Researcher: The target is a YpoC-like domain-containing protein from Bacillaceae.

Target sequence: MDNDKIISDITEKWNARKEHLTSLFRNRDKSAVKVPMDEAIDAFLTFLFVMNGKRRPDKEIFQDDLIGLEYKPINLDERLSFILKKPNQYHSFVQLNELYLELLKLYAKMKIRKYKK

Starting minibinder sequence: SREVLISLIRQLYAYFQKYGTPEQAERAKKAFRRIVRSFERLDDEKKKEILMFLKGWLRGIKKQDNDGYLDDLEEMADEVE

Modeller: Every structure and binding outcome here is a prediction, and nothing has been measured.

Researcher: The first candidate changes the binder's E to D at position 45, Q to M at 64 and E to H at 79. What happens?

Modeller: Predicted binding is reduced. Position 45 in helix 3 and position 79 in helix 4 lose their salt bridges to target K85 and K86, respectively. In the loop between those helices, M64 still touches target V94 but gives up glutamine's hydrogen bond to Y90. Any of these losses could contribute.

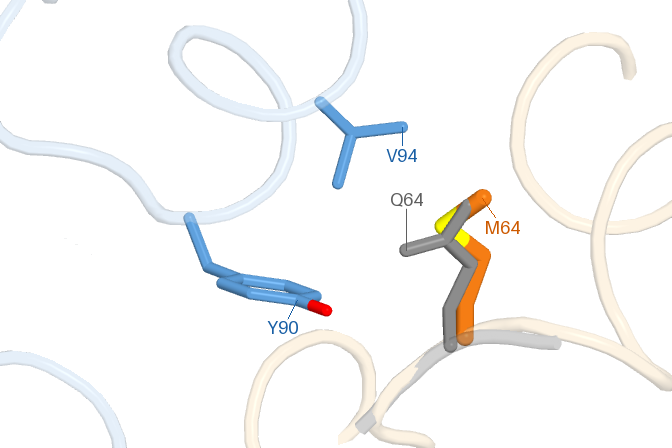
Q to M at position 64 beside target Y90 and V94, with the old side chain gray, the new one orange and target residues blue. Dashes in these pictures mark polar contacts in a single prediction; the description keeps to bonds found in a majority of the models.

Researcher: From the starting design again, what about K to R at position 48 and E to K at 49?

Modeller: The predicted effect is negative. In helix 3, R48 preserves the salt bridge to target E78. K49 still lies against target F82, but loses the bridge to K86 and brings a positive charge near K85, so the charge reversal is the likelier cause.

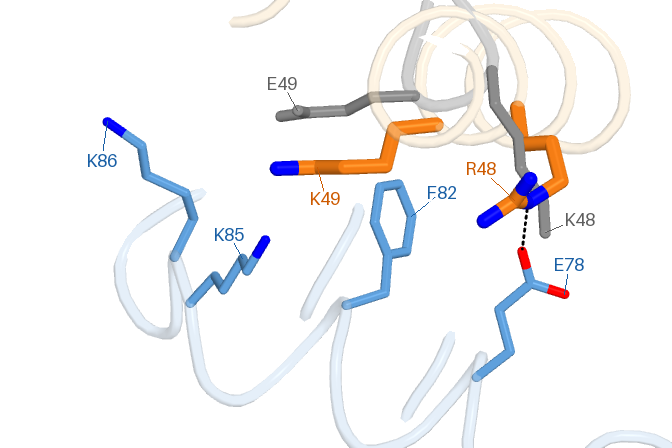
E to K at position 49 and K to R at 48, with target E78, F82, K85 and K86.

Researcher: And K to T at position 46, R to I at 59 and D to A at 65?

Modeller: These are predicted to impair binding severely, and the binder cannot be placed reliably. Removing helix 3's K46 might ease repulsion from target K86. However, isoleucine cannot replace R59's salt bridge to target E98, and alanine offers less to target Y90 than the loop's D65.

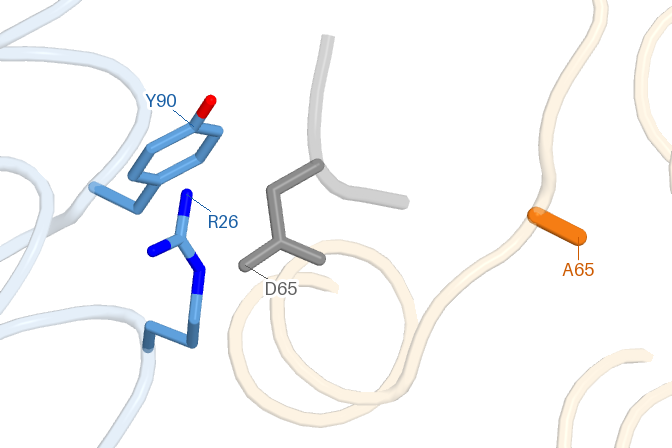
D to A at position 65, overlaid on the baseline pose beside target R26 and Y90.

Researcher: How about Y to F at position 69 and E to D at 79, both in helix 4?

Modeller: Predicted binding falls sharply. Yet F69 still rests against target Y90, H91 and V94, and D79 still pairs with target K86. The binder loses a hydroxyl and some reach, but the contacts don't explain the drop.

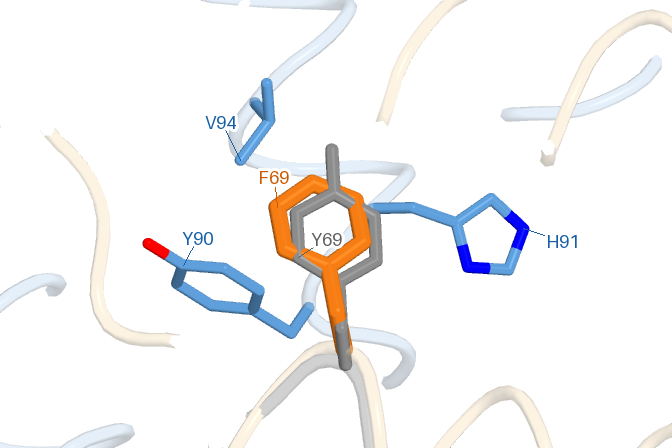
Y to F at position 69, with target Y90, H91 and V94.

Researcher: What comes of M to S at position 52 and M to E at 76?

Modeller: The predicted effect is positive, and this becomes the baseline. In helix 3, S52 trades methionine's packing against target E78 and F82 for a hydrogen bond to E78. Position 76 in helix 4, previously without a stable contact, gains a salt bridge to target K86 and a hydrogen bond to Q89. Both find polar partners, so either could be responsible.

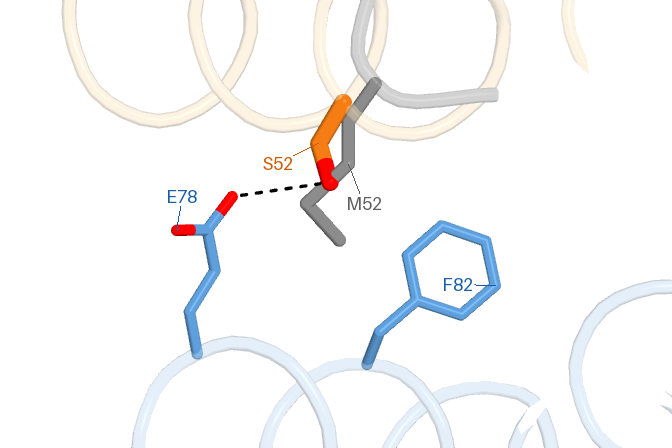
M to S at position 52, with target E78 and F82.

Researcher: On that baseline, what about W to S at position 57 and Q to V at 64?

Modeller: Predicted binding is much reduced. V64 adds target Y90 to the loop's contact with V94, while S57 in helix 3 only grazes target H91. Binder Y69 loses a hydrogen bond to H91, and binder R59 nears the like-charged target R79. W57 has no stable target contact in the baseline, so its bulk may matter indirectly in this setting.

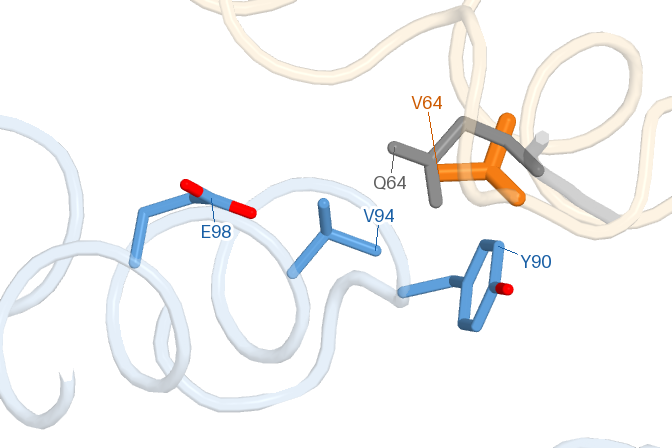
Q to V at position 64, with target Y90, V94 and E98.

Researcher: Suppose Q to V at position 64 comes with F to I at 16 and G to L at 68.

Modeller: That is predicted to improve binding, and all three carry forward. Where glycine in helix 4 only brushes target Y90, L68 nestles against F25, R28 and Y90, plausibly covering an exposed aromatic patch. V64 again contacts target Y90 and V94, while position 16 in helix 1 stays out of the interface. No single mutation's share is isolated.

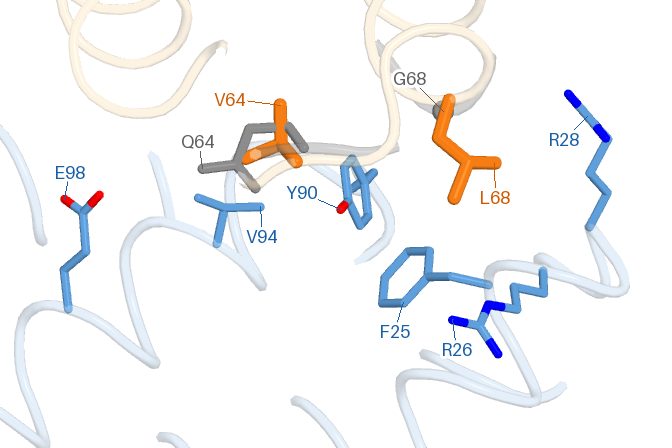
G to L at position 68 and Q to V at 64, with target F25, R26, R28, Y90, V94 and E98.

Researcher: What about R to N at position 41, Y to W at 69 and E to M at 76?

Modeller: The predicted effect is strongly negative. Binder Y69 packs against target Y90 and H91 and hydrogen-bonds to H91, whereas W69 scarcely meets Y90, suggesting that the larger ring fits poorly. M76 gives up the links to target K86 and Q89. Position 41 in helix 2 has no lasting target contact either way.

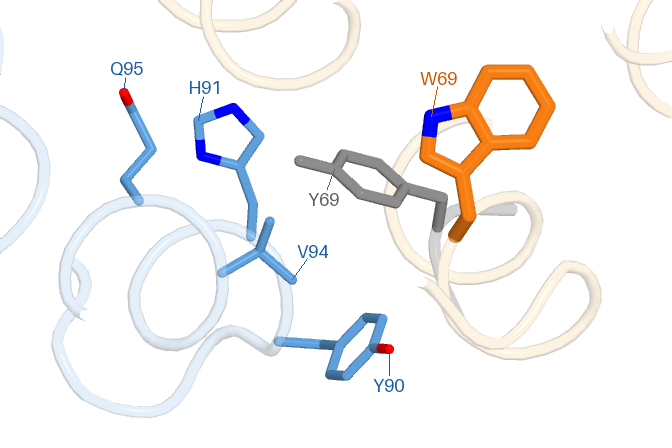
Y to W at position 69, with target Y90, H91, V94 and Q95.

Researcher: And E to M at position 76 with I to V at 6 and V to I at 36?

Modeller: Predicted binding is essentially unchanged, so the baseline stays. Positions 6 and 36, in helices 1 and 2, lie outside the interface. M76 exchanges the polar links to target K86 and Q89 for packing against F82. Those links seem replaceable, which points toward W69 in the previous candidate.

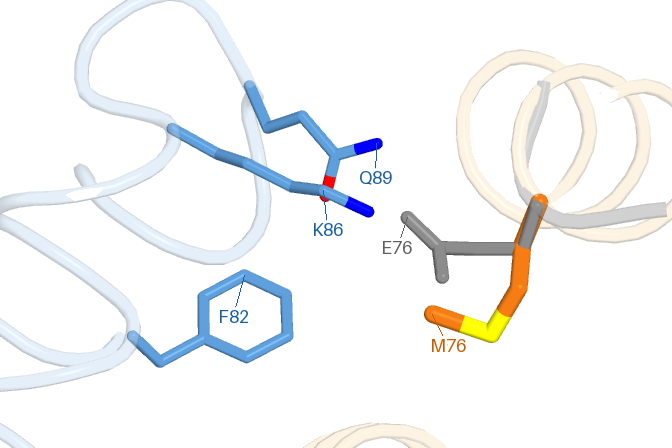
E to M at position 76, with target F82, K86 and Q89.

Researcher: How do R to L at position 59, L to Y at 68 and E to H at 75 fare?

Modeller: They are predicted to impair binding greatly. L59 loses arginine's bonds to target Q95 and E98, and H75 in helix 4 loses the salt bridge to target K30. Y68 keeps target F25 and Y90 but swaps R28 for R26, hydrogen-bonding to its backbone. The lost charge pairs may outweigh that new bond.

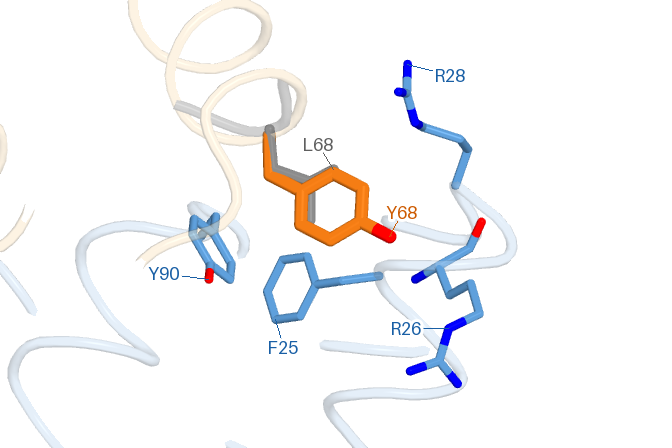
L to Y at position 68, with target F25, R26, R28 and Y90.

Researcher: What happens with G to I at position 60 and Y to W at 69?

Modeller: Predicted binding drops steeply. I60 in helix 3 reaches target V94 and E98, where glycine has no stable contact. But W69 again loses tyrosine's hold on target Y90 and H91, and binder R59 parts from target Q95 and E98. The recurring pattern makes tryptophan the likelier cause.

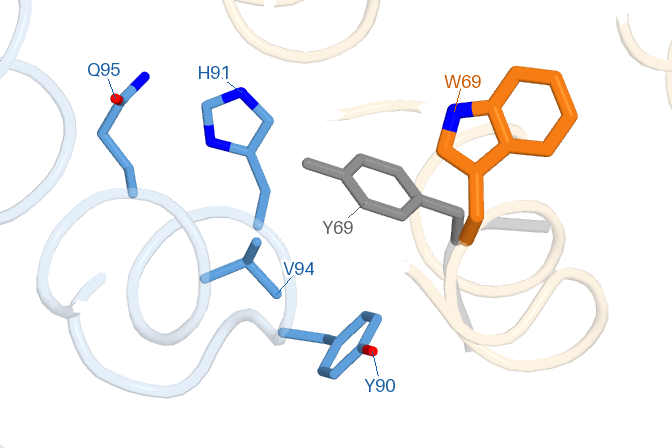
Y to W at position 69, with target Y90, H91, V94 and Q95.

Researcher: Consider E to Q at position 45, G to S at 56 and E to Q at 76.

Modeller: The predicted effect is about neutral, and none is kept. The glutamines drop the salt bridges to target K85 and K86. Meanwhile, S56 in helix 3 turns a glancing contact with target Q95 into a hydrogen bond, and binder D65 pairs with target R26. Gains and losses may cancel.

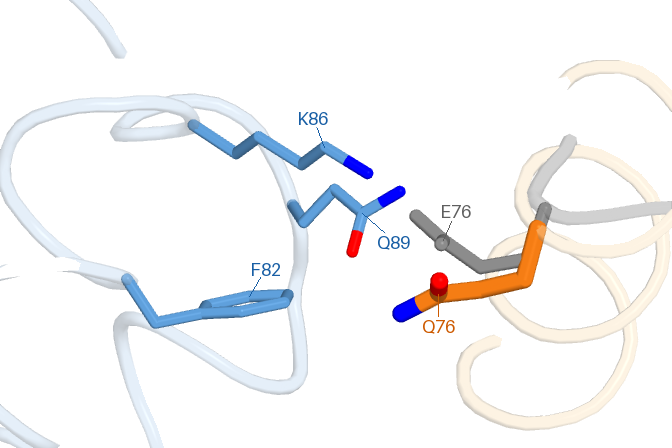
E to Q at position 76, with target F82, K86 and Q89.

Researcher: What about E to Q at position 49 and D to W at 65?

Modeller: Predicted binding is greatly reduced. Q49 loses a salt bridge, which in this baseline is to target K85. W65 lies against target T22, R26 and Y90 but lacks D65's backbone hydrogen bond to Y90. The binder shifts, and its L68 leaves target F25 and R28, perhaps because the loop cannot house so large a ring in place.

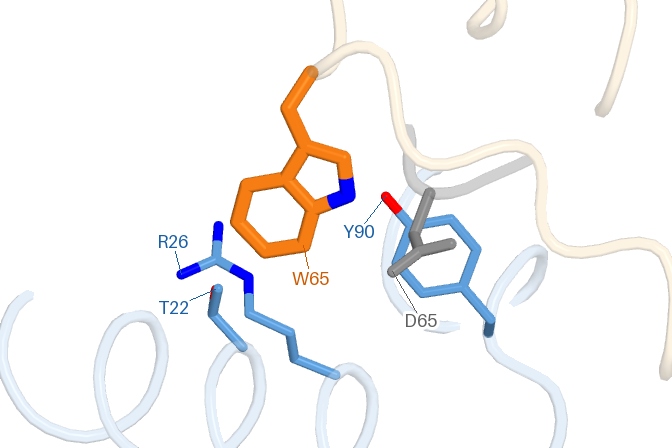
D to W at position 65 near target T22, R26 and Y90, with the baseline binder overlaid on the candidate's pose.

Researcher: And S to L at position 52, V to I at 64 and D to F at 72?

Modeller: The predicted effect is heavily negative, with no dependable binding arrangement. In the baseline, S52 only skims the target, V64 meets target Y90 and V94, and D72 in helix 4 hydrogen-bonds to the backbone of target Y90 and H91. A phenylalanine side chain cannot make those bonds, a plausible cause, though all three mutations add bulk.

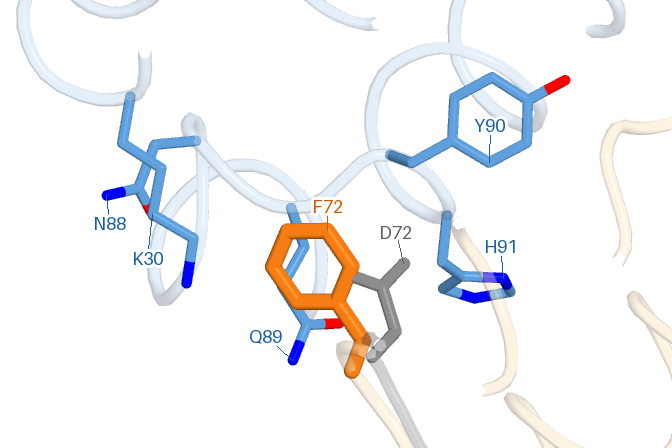
D to F at position 72, overlaid on the baseline pose with target K30, N88, Q89, Y90 and H91.

Researcher: How about L to A at position 68 and D to Q at 72?

Modeller: This pair is predicted to impair binding severely, leaving the binder's placement uncertain. Alanine is probably too short to cover target F25, R28 and Y90 as leucine does. Glutamine is longer than aspartate and uncharged, so it may miss the target backbone at Y90 and H91.

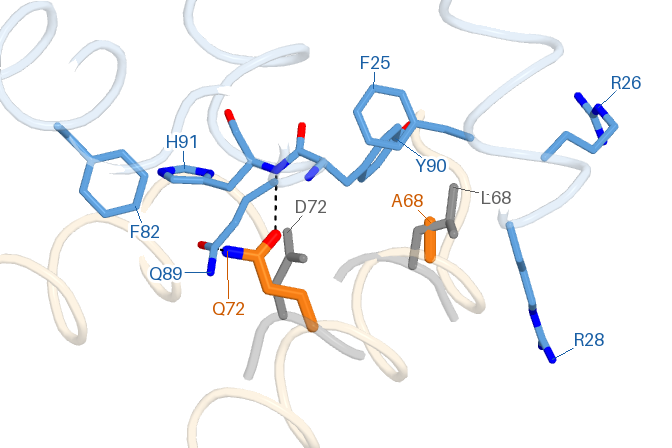
D to Q at position 72 and L to A at 68, with target F25, R26, R28, F82, Q89, Y90 and H91.

Researcher: What do K to R at position 55, W to S at 57 and G to I at 60 do?

Modeller: Predicted binding is improved, and all three join the baseline. These helix 3 positions start without stable target contacts. Now R55 forms a salt bridge with target E78, S57 hydrogen-bonds to target H91 through side chain and backbone, and I60 sits against target H91, V94 and Q95. Binder R59 does lose its bridge to target E98. S57 and I60 each appear in a much poorer candidate, so context seems to matter: perhaps shrinking one residue while enlarging the other lets the helix settle against H91.

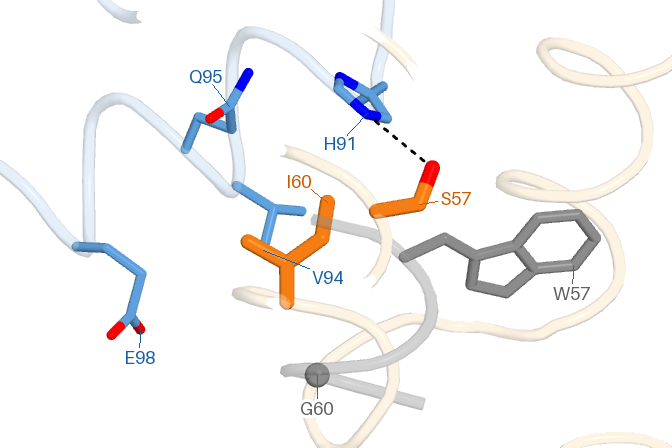
G to I at position 60 and W to S at 57, with target H91, V94, Q95 and E98.

Researcher: From there, what about G to T at position 56 and L to D at 68?

Modeller: The predicted effect is strongly negative. T56 makes fuller contact than glycine with target H91 and Q95. D68 keeps target Y90 and forms a salt bridge with R28, but loses F25 and R26. This suggests that the patch favors nonpolar coverage over a charge pair, although threonine may also contribute.

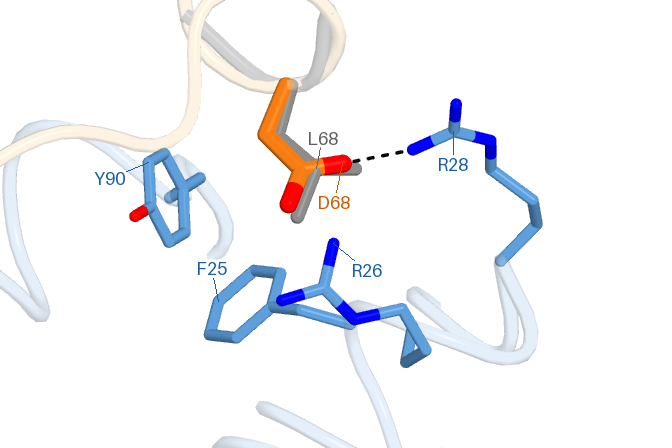
L to D at position 68, with target F25, R26, R28 and Y90.

Researcher: And F to H at position 53, I to Y at 60 and D to Q at 67?

Modeller: Predicted binding is far weaker. H53 in helix 3 stays against target F82 and H91 but loses its backbone hydrogen bond to H91. Y60 reaches target R79 and E98 while leaving H91, and binder S57 loses its bonds there too. Position 67 in helix 4 only brushes target R28 either way. A loosened grip on H91 is a reasonable explanation.

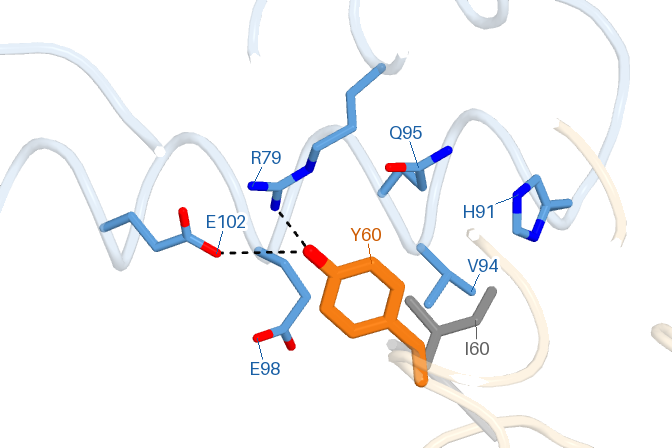
I to Y at position 60, with target R79, H91, V94, Q95, E98 and E102.

Researcher: What about I to Q at position 60, E to L at 75 and E to G at 76?

Modeller: These are predicted to impair binding greatly. Q60 keeps target V94 and Q95 but leaves H91, and the hydrogen bonds from binder F53 and S57 to H91 disappear. L75 and G76 forfeit the salt bridges to target K30 and K86, and glycine may also destabilize helix 4.

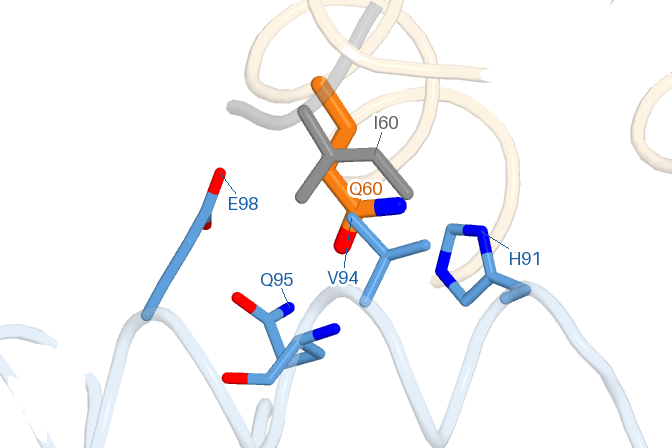
I to Q at position 60, with target H91, V94, Q95 and E98.

Researcher: Which design is best overall?

Modeller: It is the baseline carrying I16, S52, R55, S57, I60, V64, L68 and E76. Its predicted binding is far better than the starting design's, and its interface is modelled with confidence.

Final sequence: SREVLISLIRQLYAYIQKYGTPEQAERAKKAFRRIVRSFERLDDEKKKEILSFLRGSLRIIKKVDNDLYLDDLEEEADEVE

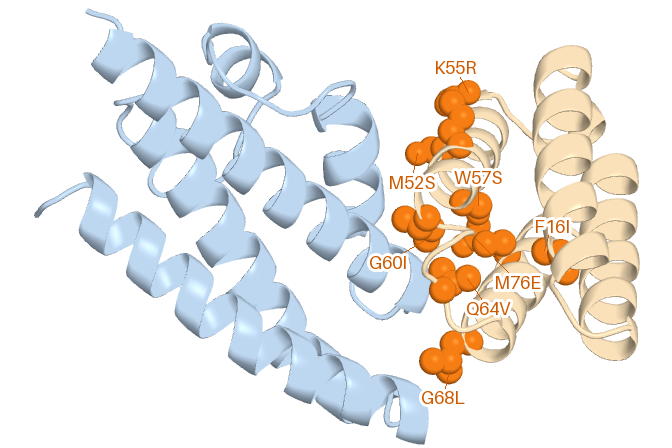
The whole final complex, with the target pale blue, the binder pale orange and side chains that differ from the start as orange spheres.

Researcher: So what does this target want from a binder?

Modeller: The predictions favor a close fit around target Y90, H91 and V94, although the mutations come in groups and individual roles are inferred. In binder helix 3, that means phenylalanine at 53 and a small hydrogen-bonding serine at 57 together with a branched, nonpolar isoleucine at 60. The loop supplies compact V64 and D65. Helix 4 contributes leucine at 68 over target F25 and Y90, tyrosine at 69 against target H91, and aspartate at 72 for the target's backbone.

Around that center, the predictions favor complementary charge: acidic binder residues at 49, 71, 75 and 79 facing target K86, R28 and K30, and basic ones at 55 and 63 facing target E78 and E98. Position 76 is more forgiving, accepting glutamate, methionine or glutamine.

The poorer candidates argue against tryptophan or phenylalanine at 69, replacing D65 or D72, and swapping L68 for a tiny, charged or aromatic residue. They also discourage tyrosine or glutamine at 60 and removing the charge at 49, 59 or 75. New contacts seem to offer little when they come at the expense of those around target Y90 and H91.